Nanobody variants against a bacterial YqcC-like domain-containing protein

Target sequence: MNPTEQPQDGEIAGNPYDELRALLARLEATMKAADLWRMDTPSPQAFMSVEPFCVDRMDMGQWLRFVFIARLQALCDARAPFPAKCEVAPAIEAWLKDARPERRVAMTEVIREIDTLITTH

Starting nanobody (VHH): EVKLVESGGGLVQPGGSLRLSCAASGRTDIIDVTGWYRQTPGKQRDLVAGIWGDGSTFYGDSVKGRFTISRDNTKNTVYLQMNSLKPEDTAVYYCAAVLHNAFTGLAERYWGQGTQVTVSS

Computed backbone of the complex, before any changes:
Amino acid sequence: MNPTEQPQDGEIAGNPYDELRALLARLEATMKAADLWRMDTPSPQAFMSVEPFCVDRMDMGQWLRFVFIARLQALCDARAPFPAKCEVAPAIEAWLKDARPERRVAMTEVIREIDTLITTH
Amino acid sequence: EVKLVESGGGLVQPGGSLRLSCAASGRTDIIDVTGWYRQTPGKQRDLVAGIWGDGSTFYGDSVKGRFTISRDNTKNTVYLQMNSLKPEDTAVYYCAAVLHNAFTGLAERYWGQGTQVTVSS
Repeated sequence: MNPTEQPQDGEIAGNPYDELRALLARLEATMKAADLWRMDTPSPQAFMSVEPFCVDRMDMGQWLRFVFIARLQALCDARAPFPAKCEVAPAIEAWLKDARPERRVAMTEVIREIDTLITTH
Repeated sequence: EVKLVESGGGLVQPGGSLRLSCAASGRTDIIDVTGWYRQTPGKQRDLVAGIWGDGSTFYGDSVKGRFTISRDNTKNTVYLQMNSLKPEDTAVYYCAAVLHNAFTGLAERYWGQGTQVTVSS
């Protein structure tokens, strides 16, 4: 294990897709700890919404699990190019503005790290 | 970006059948869901049926059992088979495609130009 963990010199930053996978796993764990993960799947009709974050047809927890995480996992699986910008954290912070501070902070921090990774990749 | 072209409308007697087609071109790989809407004069467009990228489907209550939506991925075309047509089915039928941007939370809907279906004796 240790003898082969450093096969190359230089800074070993994980590739950005491995970093994103790790952040998505942390987001899932954070959502589960905050009791936000067990949302029912949105109705198929909800995906015809054109409101921001589909707010008229699903809640933000559903959007995070079934749109955000699902799409970012697919991006990682396909090793597709990152877009120039990801800016979801402000919406999550607003969504949780009345939640307990520790819940809001934990969620916002992980989403902000995802936004930053994608935007600065 | 996405262009949709409907065809297959026309005049038919009650009890008859029609098959509508919606051919998509452009960035069709980013379409999350394709649906059919219908509109009578003075009213909003009503969702008739939809199909997700994974093939799952949904229908409005007034058409369940009579209409079938399907897709041919090799032609980038979605079909609406309309059986047991009634005068109440008379409308302009529109194809719509919805794309969700997971990185901003915004969504876009693209419309075709519509095809007239008239059911009368």

The site on this YqcC-like protein combines helices and loops. The nanobody's framework, CDR1 and CDR2 gather around helical target residues Pro44, Gln45, Phe47 and Met48. CDR3 follows the target loop from Ser49 to Cys54 and reaches a hydrophobic patch around Leu72 and Leu75. Numbering is sequential along each chain, not by an antibody scheme.

All structures and binding outcomes here are computed, not measured. Each candidate is compared with the current lead, initially the starting nanobody.

1. What does Asp32→Gly/Phe103→His/Arg109→Trp do? Prediction: The candidate scores far below the current lead. In the lead, Asp32 forms a salt bridge with target Arg71, Phe103 nestles among target Leu72, Leu75, Pro83, Cys86 and Ile118, and Arg109 rests on target Val50. Removing a charge pair and putting a polar ring in a greasy patch are both plausible costs, but the candidate cannot be placed reliably on the target, and no single substitution can be blamed.

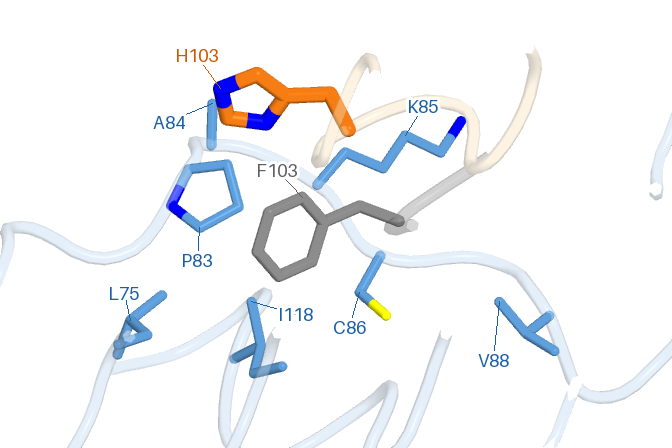
Phe103→His laid onto the earlier pose near target Leu75, Pro83, Cys86 and Ile118, with the old side chain gray, the new one orange and target residues blue. Each close-up shows one of several predicted models, with close polar atoms joined by dashes; the text counts only contacts that most of the models share.

2. How does Thr104→Ile in CDR3 fare? Prediction: It scores level with the current lead and is set aside. Threonine only grazes target Phe53. Isoleucine also brushes target Lys85 and Glu87, probably burying too little of its nonpolar surface to matter.

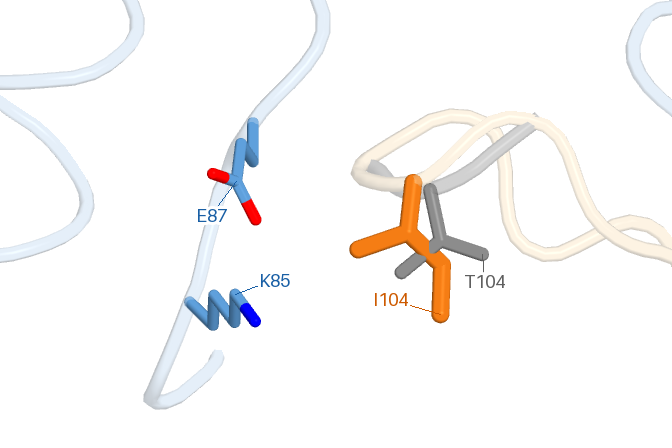
Thr104→Ile beside target Lys85 and Glu87.

3. What follows from Gly105→Tyr, one step along CDR3? Prediction: The modelled interface deteriorates. Glycine makes a backbone-to-backbone hydrogen bond with target Phe53. Tyrosine keeps it and adds packing against target Pro52, Phe53, Trp63 and Ala91, so the contacts do not explain the decline.

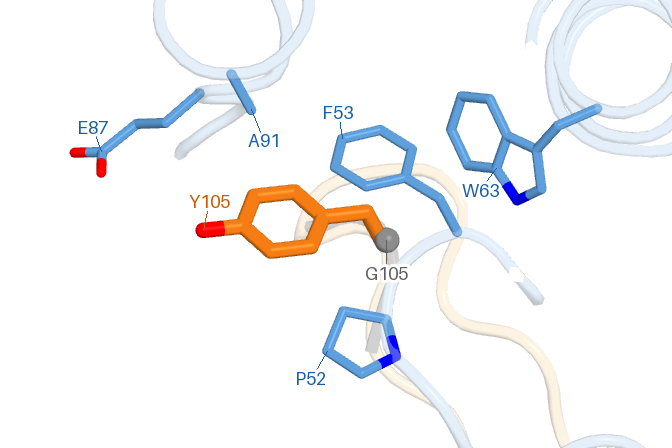
Gly105→Tyr with target Pro52, Phe53, Trp63 and Ala91.

4. What about a small polar side chain, Gly105→Ser? Prediction: This scores below the current lead. Serine touches target Pro52, but the hydrogen bond to Phe53 disappears, as do some contacts with target Pro44, Phe47 and Met48. Even a small side chain here may shift how the nanobody sits.

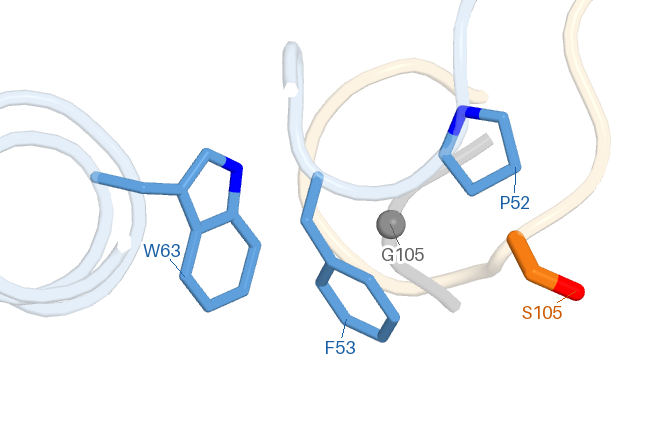
Gly105→Ser with target Pro52, Phe53 and Trp63.

5. How does Phe103→Tyr in CDR3 compare? Prediction: The modelled interface holds steady, and the current lead stays. Both rings lie against target Leu72, Leu75, Pro83 and Cys86, and the backbone hydrogen bond with target Glu87 persists. Contact with target Ile118 is lost, but the shared aromatic ring appears to do most of the work.

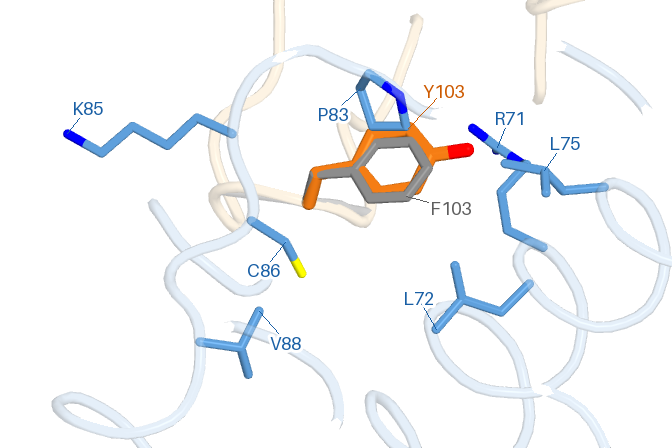
Phe103→Tyr among target Leu72, Leu75, Pro83 and Cys86.

6. What happens with Gly105→Trp? Prediction: The candidate falls below the current lead. The indole meets target Pro52, Phe53 and Glu87, but the backbone bond to Phe53 is gone. Nanobody Leu106 also leaves target Pro52, and His100 stops packing against target Phe47, suggesting that the bulk displaces its CDR3 neighbours.

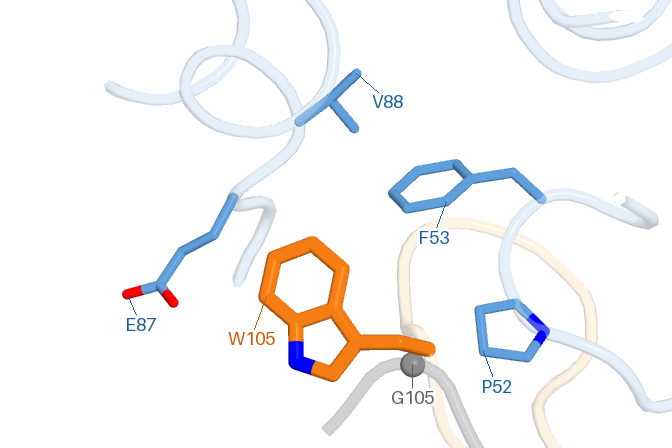
Gly105→Trp near target Pro52, Phe53, Glu87 and Val88, with the old binder laid onto the new pose.

7. And Gly105→Arg? Prediction: The modelled interface deteriorates. Arginine leans on target Phe53 without glycine's backbone hydrogen bond. Since four quite different side chains all rank lower, including one that keeps the bond, the loop may depend on a backbone shape that glycine adopts most easily.

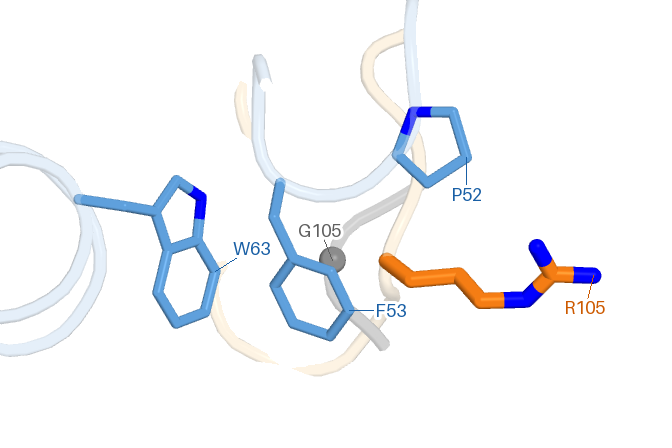
Gly105→Arg with target Pro52, Phe53 and Trp63.

8. What is the effect of Leu99→His in CDR3? Prediction: It scores above the current lead and takes its place. Neither residue touches the target consistently, and neighbouring His100 loses a hydrogen bond to the backbone of target Ser49. The contacts do not account for the gain, though an indirect effect on loop shape is possible.

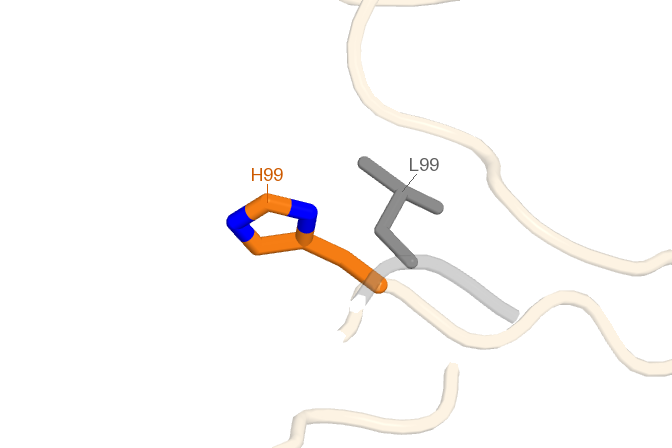
Leu99→His, with no target residue close enough to draw.

9. With His99 carried forward, what does Thr104→Ile do? Prediction: The modelled interface is essentially unchanged, so threonine stays. Glancing contacts with target Phe53 and Val88 give way to equally light ones with Phe53, Lys85 and Glu87, as might be expected at the edge of an interface.

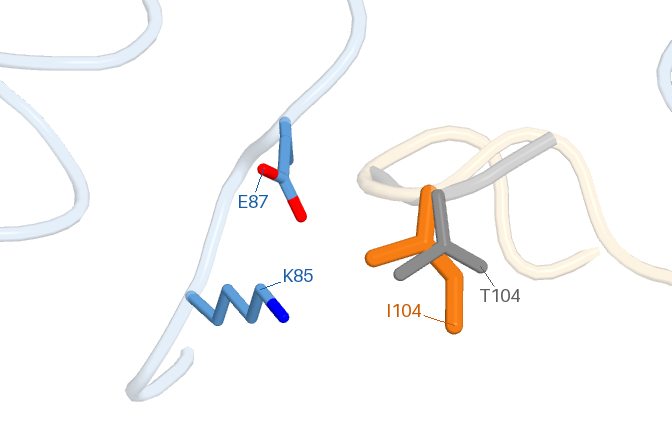
Thr104→Ile near target Lys85 and Glu87.

10. How does Phe58→Leu in CDR2 turn out? Prediction: The candidate scores below the current lead. Phenylalanine spans target Pro44, Gln45 and Met48, whereas leucine reaches only Gln45. Nanobody Leu47 also loses touch with Met48. A broad, flat ring probably covers this helix face better than a smaller branched chain.

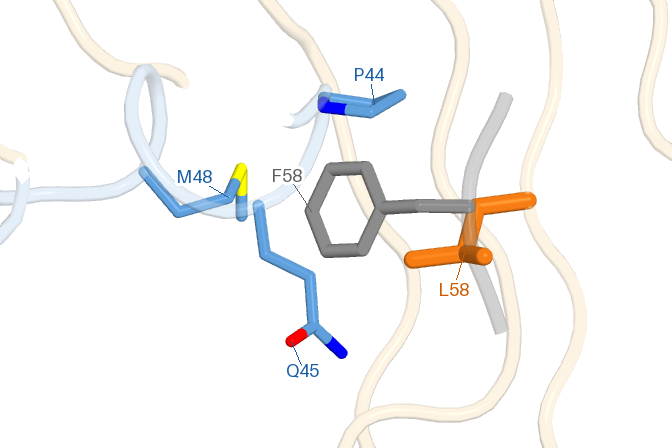
Phe58→Leu facing target Pro44, Gln45 and Met48.

11. What about Phe58→Tyr? Prediction: It scores about even with the current lead and is not carried forward. The ring still covers target Pro44 and Gln45, though no longer Met48, while nanobody His100 picks up target Cys54. Set beside the leucine result, this suggests that the aromatic ring matters and a hydroxyl is tolerated.

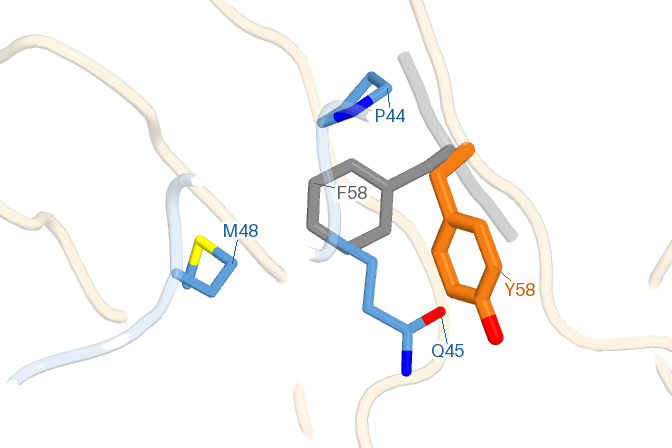
Phe58→Tyr facing target Pro44, Gln45 and Met48.

12. What comes of Trp52→Phe, also in CDR2? Prediction: The modelled interface improves greatly, making this candidate the current lead. In the preceding lead, tryptophan packs only against target Phe47, while phenylalanine engages both Pro44 and Phe47. The smaller ring may fit more snugly against these nonpolar residues, which lie a helical turn apart.

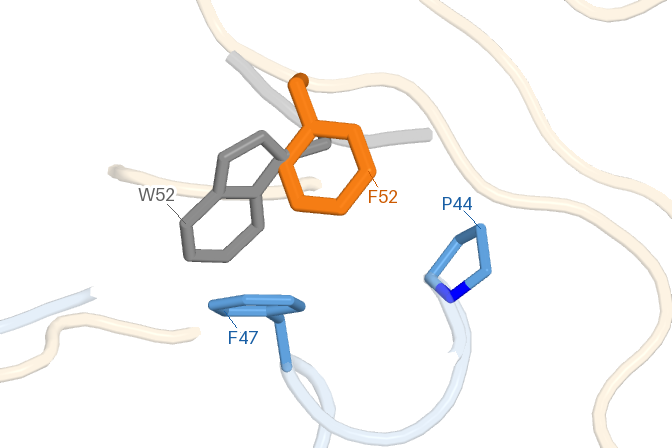
Trp52→Phe beside target Pro44 and Phe47.

13. With Phe52 and His99 in place, how does Gly53→Arg in CDR2 fare? Prediction: It scores on a par with the current lead, which is retained. Neither residue makes lasting contact with the target. The backbone of nanobody His100 loses its hydrogen bond to target Arg71, at no evident cost.

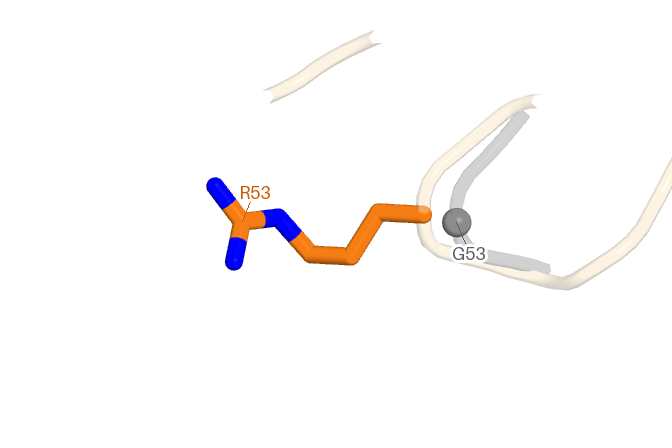
Gly53→Arg, with no target residue near enough to show.

14. What does His100→Trp do in CDR3? Prediction: The modelled interface deteriorates sharply. Tryptophan keeps histidine's hydrogen bond to the backbone of target Phe47 and adds packing on Phe47 and Val67, but loses the backbone bond to target Arg71. That bond also vanishes in candidate 13 without penalty, so a poor fit of the larger ring is the likelier cause.

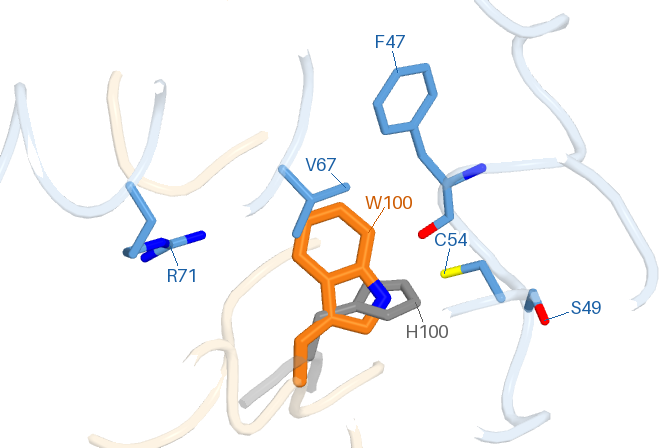
His100→Trp among target Phe47, Cys54, Val67 and Arg71.

15. What is the result of Gly35→Val in CDR1? Prediction: It scores far below the current lead. Glycine scarcely reaches target Met48, and valine packs against it. However, nanobody Tyr37 loses Met48, and nanobody Leu47 and Phe58 both lose target Gln45. Although His100 gains contacts, valine seems to occupy room that the target helix needs to settle against the framework.

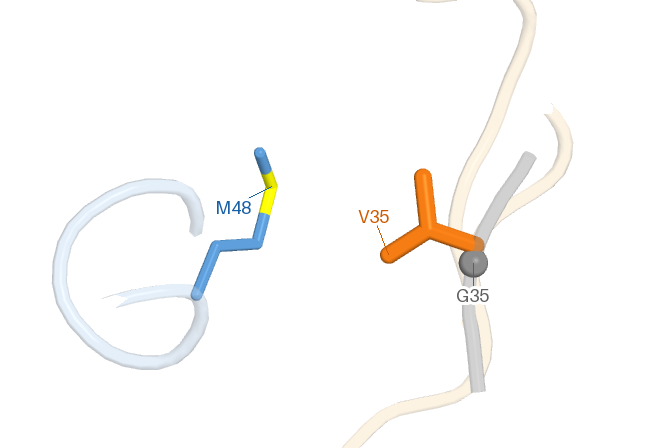
Gly35→Val next to target Met48.

16. How does Thr57→Ala/Thr104→Ile/Ala107→Val compare? Prediction: The modelled interface improves, and all three substitutions enter the current lead. Position 57 in CDR2 has no stable target contact before or after, and Ile104 merely skims the surface. In CDR3, Val107 rests on target Val50 as alanine does, but offers more nonpolar surface. Nearby, nanobody His100, Ala102 and Phe103 gain packing on target Phe47, Val67 and Arg71, respectively. CDR3 may be seated more closely, but no one substitution can take the credit, and Thr104→Ile alone is neutral in earlier leads.

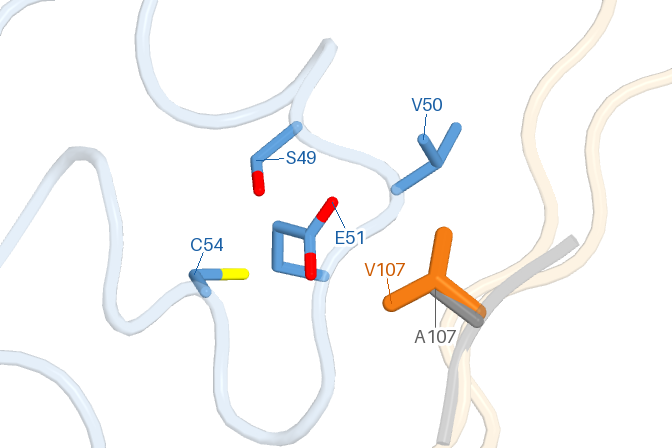
Ala107→Val with target Ser49, Val50, Glu51 and Cys54.

17. What happens with His100→Leu? Prediction: This candidate scores far below the current lead. Leucine preserves the packing on target Phe47 and the backbone bond to target Arg71, but its side chain cannot hydrogen-bond to the Phe47 backbone. Tryptophan makes that bond and also fares badly, so the position appears to need both histidine's polarity and its compact size.

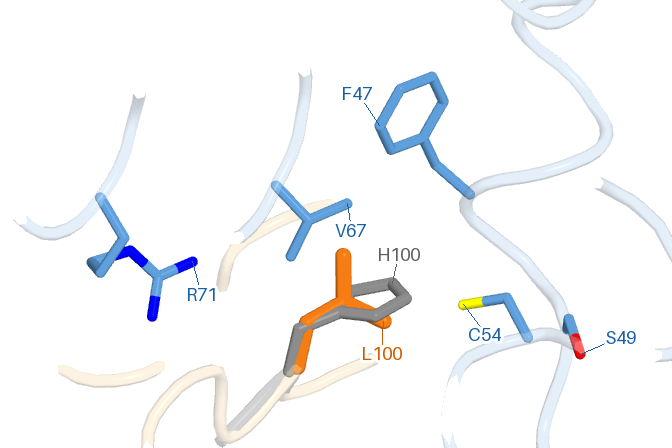
His100→Leu among target Phe47, Cys54, Val67 and Arg71.

The best design overall is candidate 16, which carries Trp52→Phe/Thr57→Ala/Leu99→His/Thr104→Ile/Ala107→Val. It scores far above the starting nanobody, and its interface is predicted with confidence.

Final sequence: EVKLVESGGGLVQPGGSLRLSCAASGRTDIIDVTGWYRQTPGKQRDLVAGIFGDGSAFYGDSVKGRFTISRDNTKNTVYLQMNSLKPEDTAVYYCAAVHHNAFIGLVERYWGQGTQVTVSS

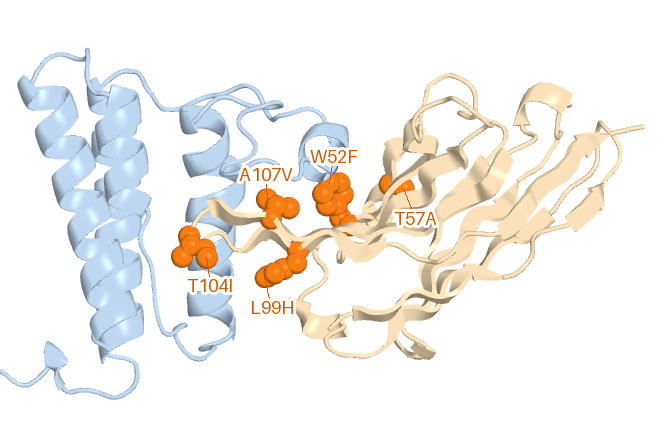
The whole final complex, with the target pale blue, the nanobody pale orange and the side chains that differ from the start as orange spheres.

What does this target want from a binder? Against the target helix from Pro44 to Met48, the predictions favor single aromatic rings: phenylalanine over tryptophan at nanobody position 52, and phenylalanine or tyrosine at 58. Nanobody Val33, Tyr37, Leu47 and Val98 surround target Met48, with Gly35 apparently leaving it room.

In CDR3, they favor His100 bonding to the backbone of target Phe47, phenylalanine or tyrosine at 103 in the hydrophobic patch, and Gly105 pairing with the backbone of target Phe53. The best model also covers target Pro52 and Val50 with nonpolar Leu106 and Val107, and keeps the salt bridge from nanobody Asp32 to target Arg71, though none of these is tested alone. Histidine is preferred to leucine at 99 despite making no steady contact.

The predictions argue against valine at nanobody position 35, leucine at 58, a bulkier or purely nonpolar residue at 100, and a side chain at 105. Extra contacts alone do not ensure stronger predicted binding, particularly where they come from replacing an interface glycine.